# Shaping a minibinder against a Flavobacterium VCBS repeat-containing protein

The target was a VCBS repeat-containing protein from Flavobacterium, or possibly one domain of it: MRFIFTFLSLFWFGICCAQDGISLEKVVKADFDGNGFEDVAYYTQEKSEEFDTVQIEVYFYGIEGITHEVKSEKIIFNKSESEDHLLCYSFTFSENTLNLIFTKNKINYYWFFEYNDNDFELLYYGESERTDDFQKFRYLNLKASKLAVSQLKKDATEWETVSLPFTVITIPTLNAFKGYEVKWTK

The starting design was a 67-residue minibinder: MKLNPFLDFALHFIPDLVKNSKSGLKAFKKMIYLLIDDPKEAEKLAEEFEKEFKKAVKEYKEEKKKK

A model of the two together, with the target as the first chain:
Amino acid sequence: MRFIFTFLSLFWFGICCAQDGISLEKVVKADFDGNGFEDVAYYTQEKSEEFDTVQIEVYFYGIEGITHEVKSEKIIFNKSESEDHLLCYSFTFSENTLNLIFTKNKINYYWFFEYNDNDFELLYYGESERTDDFQKFRYLNLKASKLAVSQLKKDATEWETVSLPFTVITIPTLNAFKGYEVKWTK
Amino acid sequence: MKLNPFLDFALHFIPDLVKNSKSGLKAFKKMIYLLIDDPKEAEKLAEEFEKEFKKAVKEYKEEKKKK
């Protein structure tokens, strides 16, 4: 898994510190709230045989130091001993959005957070899955409660894209965030 | 630069999309129109997506040629 590519610019986002099952996987620094001071966001992962935990922490700064914090809960992802650990390969900030891409069980997940009122709102959720039989993208606009699915089957020449019914009751926020995953019905 | 969430998502999967890049572009533009209620906003996002996605595909292909 050589280039994660660089396709031109996907540098190896973040810095990973390996230690006793706990590591700081990624760090993002920027002026998240627009007050002129550099803020910092951390992605931290705890690894064990039975689960991975993930936590996102954001620290906002002003003239006299930290002004406030936004912290997710420790989000638990169960795994079997045969499964690979959850891998975060993108944790970035651009303008007013904080974005995370991670892999669990060969499915890539996308969390798109937008800064609002001293917190971050989860506005988009994405999945990317590739098997021998198909490639599939699922993408949810949480505010609109609208889901789209694009699929390319093994021998197909064109992607098929459709909308599906889906209802979002509450927009998750990053403070006390417990994770977000859609469980698809059959 | 205002981040386009559809573009940001798609750019992480360029190798998968480039196999059928014309169809992949069409699929993501359709996603934008399906998921964005305001037609003017959808058109803006789709136009930006097409421009930047085509650029990224071109750069990916040029990168592979140099190897």
């Amino acid at each position: 898994m050589r280039f994660i590519f660089t396709f031109l610019s996907l540098f190896w986002f973040g810095i990973c510190c390996a230690q006793d099952g706990i590591s700081l996987e990624k760090v993002v620094k920027a002026d998240f709230d627009g007050n002129g001071f550099e803020d910092v966001a951390y992605y931290t992962q705890e690894k064990s045989e039975e689960f991975d935990t993930v936590q996102i922490e954001v620290y906002f700064y002003g003239i006299e130091g930290i002004t406030h914090e936004v912290k997710s809960e420790k989000i638990i992802f169960n795994k079997s001993e045969s499964e690979d650990h959850l891998l975060c390969y993108s944790f970035t900030f651009s303008e007013n959005t904080l974005n995370l891409i991670f892999t669990k069980n060969k499915i890539n997940y996308y969390w798109f957070f937008e800064y609002n009122d001293n917190d971050f709102e989860l506005l988009y959720y994405g999945e990317s899955e590739r098997t021998d039989d198909f490639q599939k993208f699922r993408y949810l606009n949480l505010k609109a409660s609208k889901l789209a699915v694009s699929q390319l089957k093994k021998d197909a020449t064109e992607w098929e894209t459709v909308s599906l019914p889906f209802t979002v009751i509450t927009i998750p926020t990053l403070n006390a965030f417990k994770g977000y995953e859609v469980k698809w019905t059959k | 630069m205002k981040l386009n969430p559809f573009l940001d998502f798609a750019l992480h999967f360029i190798p998968d999309l480039v196999k059928n890049s014309k169809s992949g572009l069409k699929a993501f533009k359709k996603m934008i129109y399906l998921l964005i209620d305001d037609p003017k906003e959808a058109e803006k996002l789709a136009e930006e997506f097409e421009k930047e996605f085509k650029k990224a595909v071109k750069e990916y292909k040029e990168e592979k040629k140099k190897k």

The site lay mostly on the target's strands. Binder helix 1 crossed an aromatic surface formed by target Y110, F112, Y124, F137 and Y139, while helix 2 ran from target W159 toward A148 and K146. All structures and effects here were computed, not measured, with each effect judged by comparing predicted interfaces. Each round mutated the working design, the best binder so far, and was compared with it.

## Helix 1 and the N-terminus

Round 1 made H12->T, replacing a histidine that touched target L10 and I101. The predicted effect was strongly negative. Threonine hydrogen-bonded to target Y110 but lost both original contacts, and other helix 1 contacts slipped. It was probably too short to fill the ring's place.

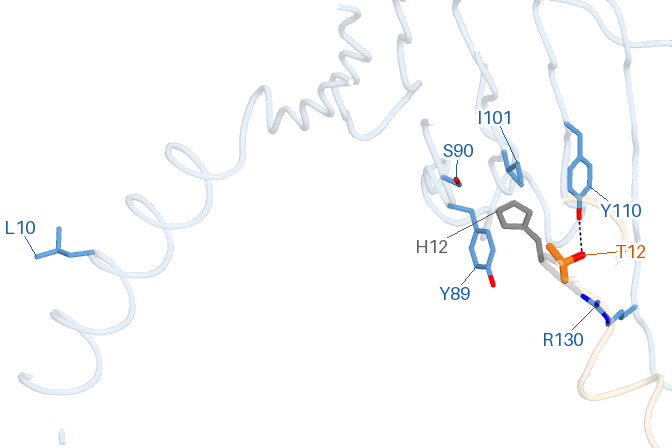
Binder H12->T, with the old side chain gray, the new one orange, and target residues including L10, I101 and Y110 blue. These views use one predicted model apiece and draw its polar contacts as dashes; the discussion ignores those that don't recur across predictions.

Round 2 tried M1->K, where methionine's backbone hydrogen-bonded to target E95. Predicted affinity was much lower. Lysine found no lasting partner, but since it has the same backbone groups, the contacts do not readily explain so large a drop.

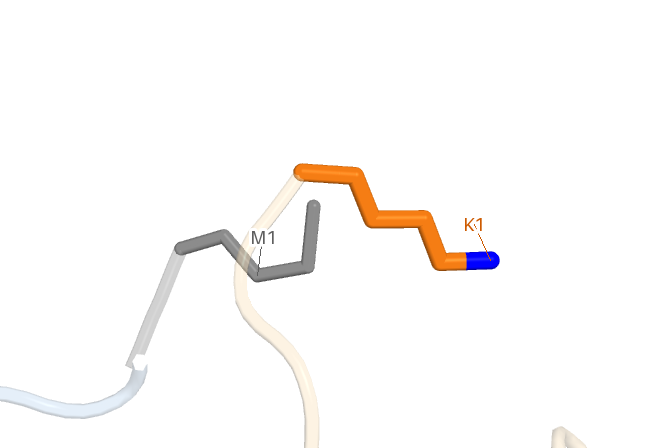
Binder M1->K, with the old binder laid onto the new pose and no target residue close enough to draw.

## The two helices across the strands

Round 3 combined K2->R, F6->V, N20->I and L35->Y. Binder K2 and N20 only grazed the target, F6 rested on target Y124 and Y139, and L35 sat among target Y139, K146, L147 and A148. This was a far poorer predicted binder. The model could not place it reliably, so there were no new contacts to interpret.

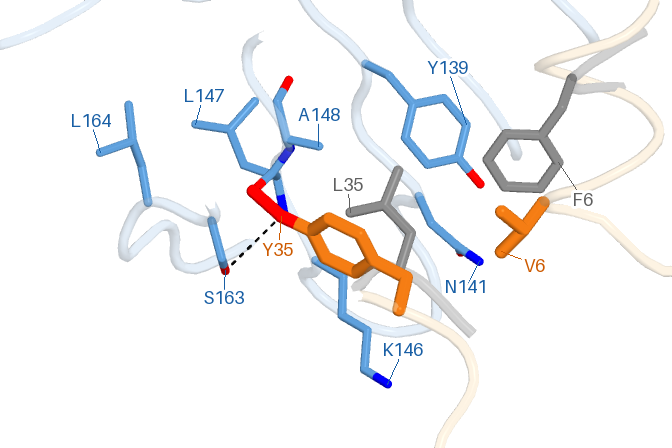
Binder L35->Y and F6->V, with target Y139, N141, K146 and A148.

Round 4 made F13->L, D16->Y, L34->F and E59->N. Binder F13 had touched target N108, S128 and F137, D16 had a salt bridge to target R130, L34 lay against target A148, V162 and S163, and E59 had no regular partner. The predicted effect was large and negative, leaving the starting sequence as the working design. Leucine kept only target F137, and tyrosine met target R130 without pairing charges. Either loss may have contributed.

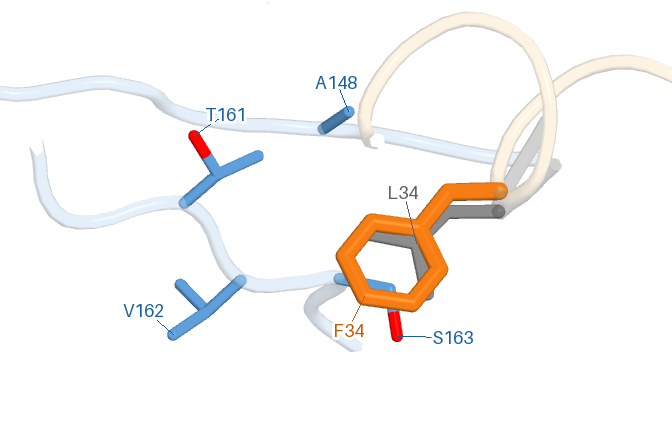
Binder L34->F, with target A148, T161, V162 and S163.

Round 5 tested G24->A in helix 2, where glycine just brushed target W159. Predicted affinity was higher, and the mutation entered the working design. The new methyl group rested on the tryptophan, and binder N20 gained a hydrogen bond to the backbone of target T157. Alanine probably filled a small gap, and it may also have steadied the helix, since it favors helical structure more than glycine does.

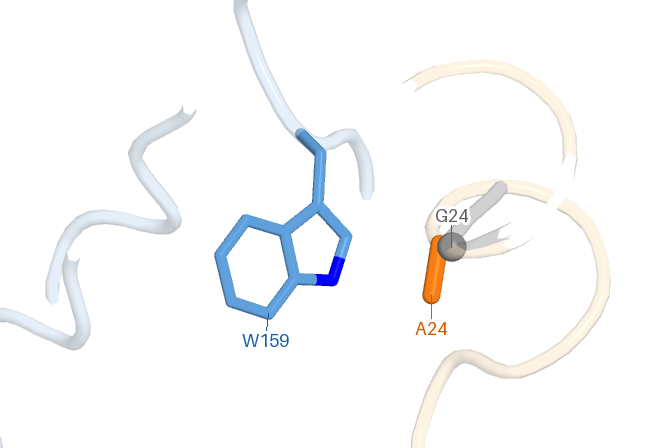
Binder G24->A, with target W159.

Round 6 introduced P5->F, A10->V, K30->R and L35->V. Binder P5 had rested on target F112 and Y124, A10 grazed target Y139, K30 held target T161, and L35 occupied the patch around target A148. Predicted affinity fell sharply. Phenylalanine shifted toward target Y110 and Y139, arginine preserved the lysine's contacts, and V35 no longer reached target L147. Binder F6 lost its backbone hydrogen bond to target Y139, perhaps because the new ring displaced helix 1.

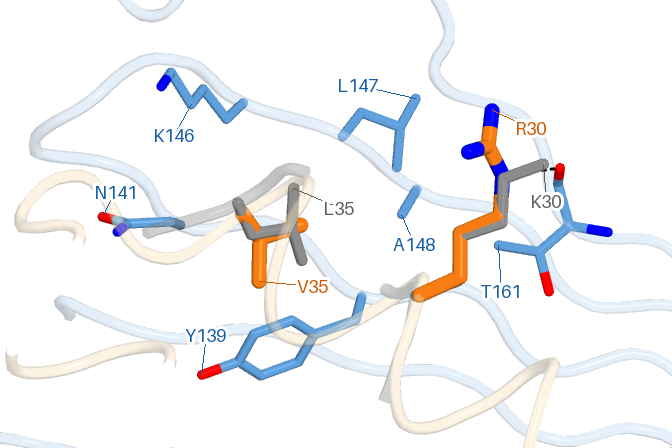
Binder L35->V and K30->R, with target Y139, L147, A148 and T161.

Round 7 brought K2->M, L3->F, N20->H and A27->L. In the working design, K2 formed a salt bridge with target E114, L3 touched target S94 and F112, N20 bonded to target T157, and A27 lay on target W159. The result was a much poorer predicted binder. L27 reached further across the target, but the salt bridge and the T157 hydrogen bond vanished. Added hydrophobic contact apparently could not offset these polar losses.

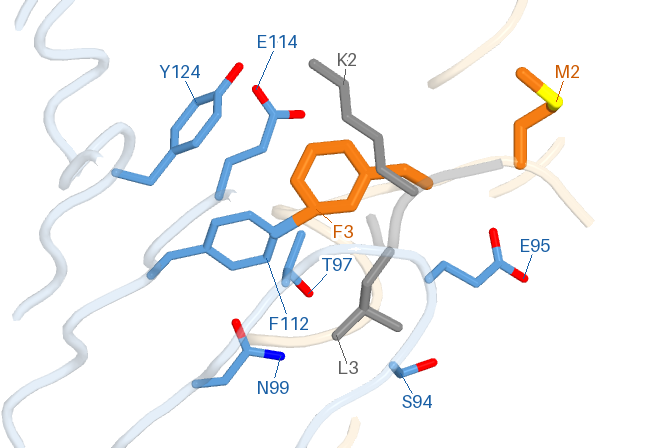
Binder L3->F and K2->M, with target E95, T97, F112 and E114.

## Helix 1 around target Y110

Round 8 made D8->Q, replacing an aspartate that touched and hydrogen-bonded to target Y110. Predicted affinity was essentially unchanged, and D8 stayed. Glutamine bonded to target S90 and T92 and touched N99, plausibly an even exchange of polar partners.

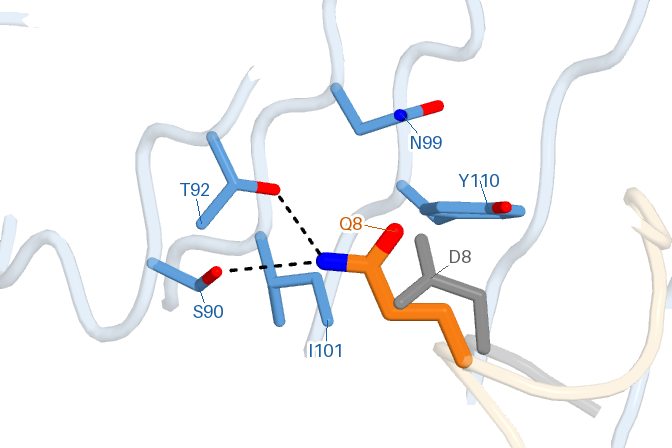
Binder D8->Q, with target S90, T92, N99 and Y110.

Round 9 combined M1->Y, D8->Y, F9->E and I36->V. Binder M1 had grazed target E95, D8 bonded to target Y110, F9 lay in a broad patch including target Y110, G126, F137 and Y139, and I36 touched target Y124. The predicted effect was heavily negative. Y8 moved to target I101, and E9 hydrogen-bonded to target Y139 but covered much less of the patch. Burying a charge among rings was a likely cost, though it was not tested alone.

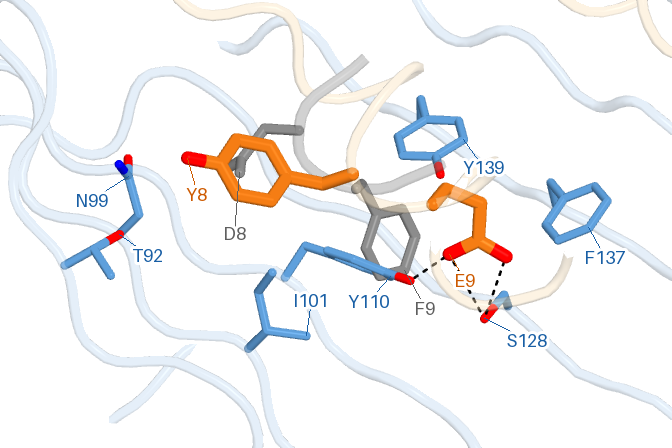
Binder F9->E and D8->Y, with target I101, Y110, F137 and Y139.

Round 10 tried D8->I, again replacing the partner of target Y110. Predicted affinity was lower. Isoleucine leaned on target F112 and made no hydrogen bond. Since glutamine had been tolerated, this position seemed to need polarity more than negative charge.

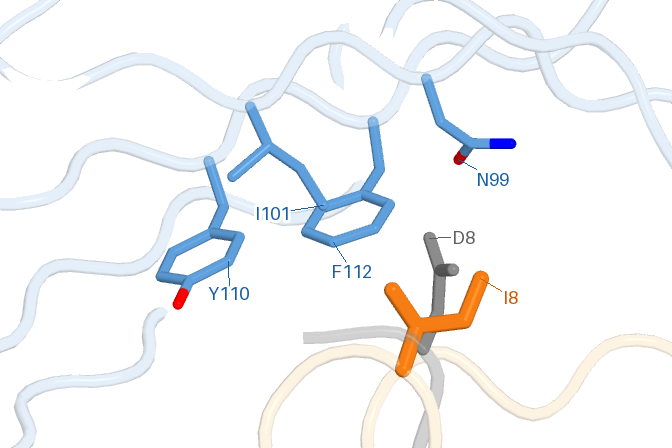
Binder D8->I, with target N99, I101, Y110 and F112.

Round 11 made L7->K, D8->Q, F13->R and I36->T. Binder L7 had no lasting target contact, D8 bonded to target Y110, F13 touched target N108, S128 and F137, and I36 met target Y124. This was a better predicted binder, and all four mutations were carried forward. Q8 lay against target N99 and F112, R13 kept target F137, K7 stayed free, and T36 grazed target K146. Binder M1 and K2 now engaged target Y124, so a resettled N-terminus may have helped. No single mutation can take the credit, and D8->Q alone had been neutral.

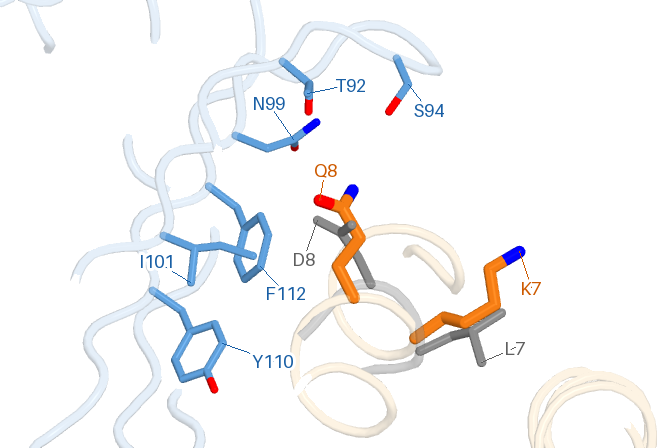
Binder D8->Q and L7->K, with target N99, Y110 and F112.

## The aromatic center and its rim

Round 12 tested F6->Y, F9->L, R13->L and L34->M. Binder F6 had rested on target Y139, F9 filled the aromatic patch, R13 touched target F137, and L34 met target A148, V162 and S163. Predicted affinity was far lower. L9 lost target F112, G126 and R138, M34 traded target A148 for T161, and binder K2 lost its salt bridge. Leucine may have been too small for position 9, although the other mutations could share the blame.

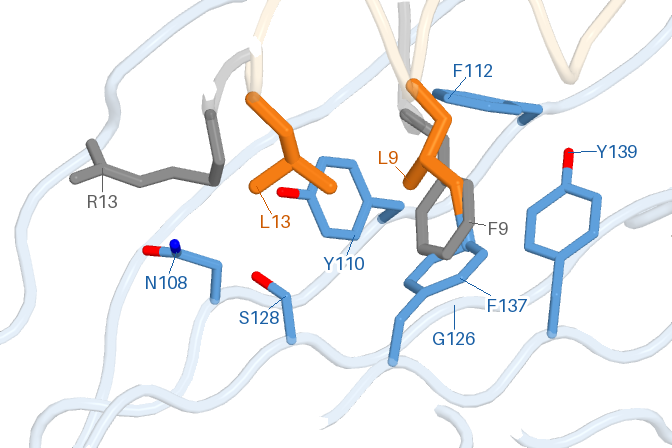
Binder F9->L and R13->L, with target Y110, F112, S128, F137 and Y139.

Round 13 brought P5->Q, H12->N, R13->F and A24->L. Binder P5 had touched target F112 and Y124, H12 met target Y89, N108 and Y110, R13 lay on target F137, and A24 on target W159. The predicted effect was negative. Q5 added hydrogen bonds and F13 spread more widely, but N12 kept only its bond to target Y110. L24 still met target W159, while binder N20 lost its bond to target T157. The missing histidine ring or crowding at position 24 might explain the decline.

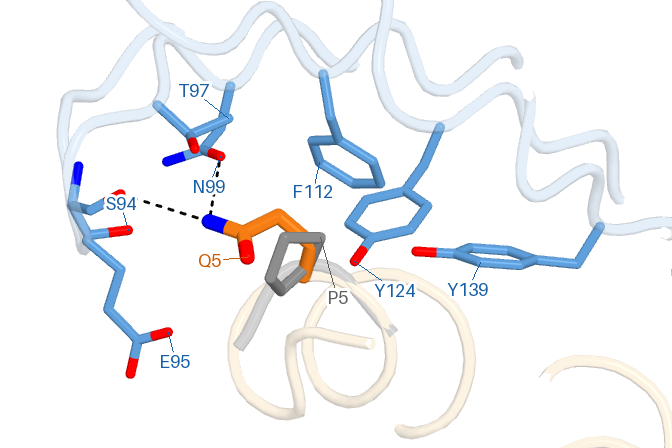
Binder P5->Q, with target S94, N99, F112 and Y124.

Round 14 combined F6->W, H12->T, S23->R and K30->T. Binder F6 had a backbone bond to target Y139, H12 sat by target Y89, N108 and Y110, S23 bonded to target E158 and W159, and K30 to the backbone of target T161. A much poorer predicted binder resulted. R23 gained a salt bridge with target E158, but the bonds to target Y139, W159 and T161 disappeared. Those losses probably mattered, and H12->T had already been costly alone.

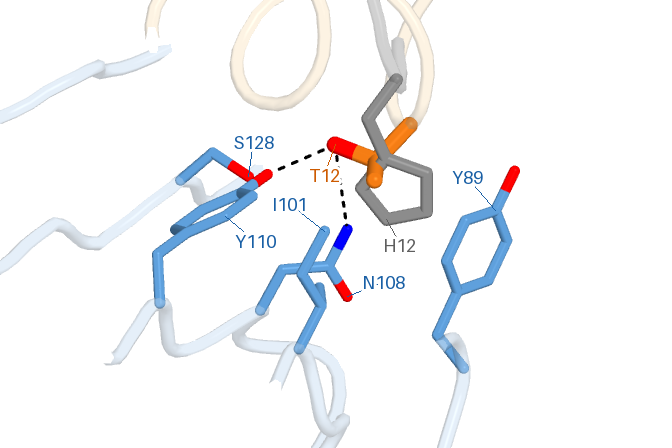
Binder H12->T, with target Y89, I101, N108 and Y110.

Round 15 made P5->Q, Q8->R, L34->I and D37->N. Binder P5 had touched target F112 and Y124, Q8 met target N99 and F112, L34 lay by target A148, and D37 paired with target K146. The predicted effect was neutral, and the working design stood. Q5 and R8 hydrogen-bonded around target S94, I34 kept the leucine's partners, and N37 lost the salt bridge. Gains and losses may have cancelled.

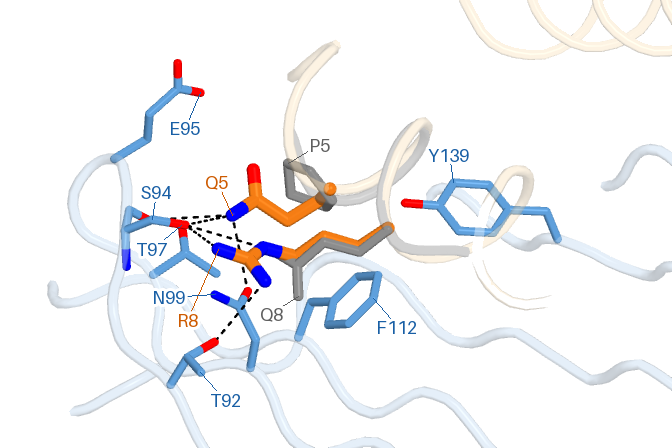
Binder P5->Q and Q8->R, with target T92, S94, N99 and F112.

## The whole interface

The best design came from round 11 and carried L7->K, D8->Q, F13->R, G24->A and I36->T. Its modelled interface was confident, and its predicted affinity was far higher than at the start.

Its sequence was: MKLNPFKQFALHRIPDLVKNSKSALKAFKKMIYLLTDDPKEAEKLAEEFEKEFKKAVKEYKEEKKKK

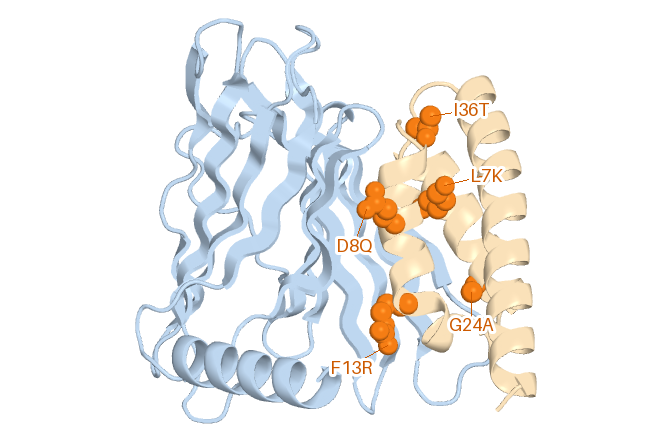
The final complex, with the target pale blue, the binder pale orange, and side chains that differ from the start as orange spheres.

The predictions favored a binder that covered the target's aromatic center with F6 and F9, kept H12 near target Y110, and placed aliphatic L34 and L35 around target A148. They preferred alanine to glycine at binder position 24, against target W159, and a polar residue to isoleucine at position 8. Position 13 did not need to be aromatic, at least alongside the other retained mutations.

Around the rim, the favored design held salt bridges from binder K2, D16 and D37 to target E114, R130 and K146 respectively, and hydrogen bonds from binder N20, S23 and K30 to the target's backbone. The predictions argued most directly against M1->K, H12->T and D8->I. Less directly, since these changes came in groups, they discouraged shrinking or charging position 9 and trading the rim's polar links for bulk.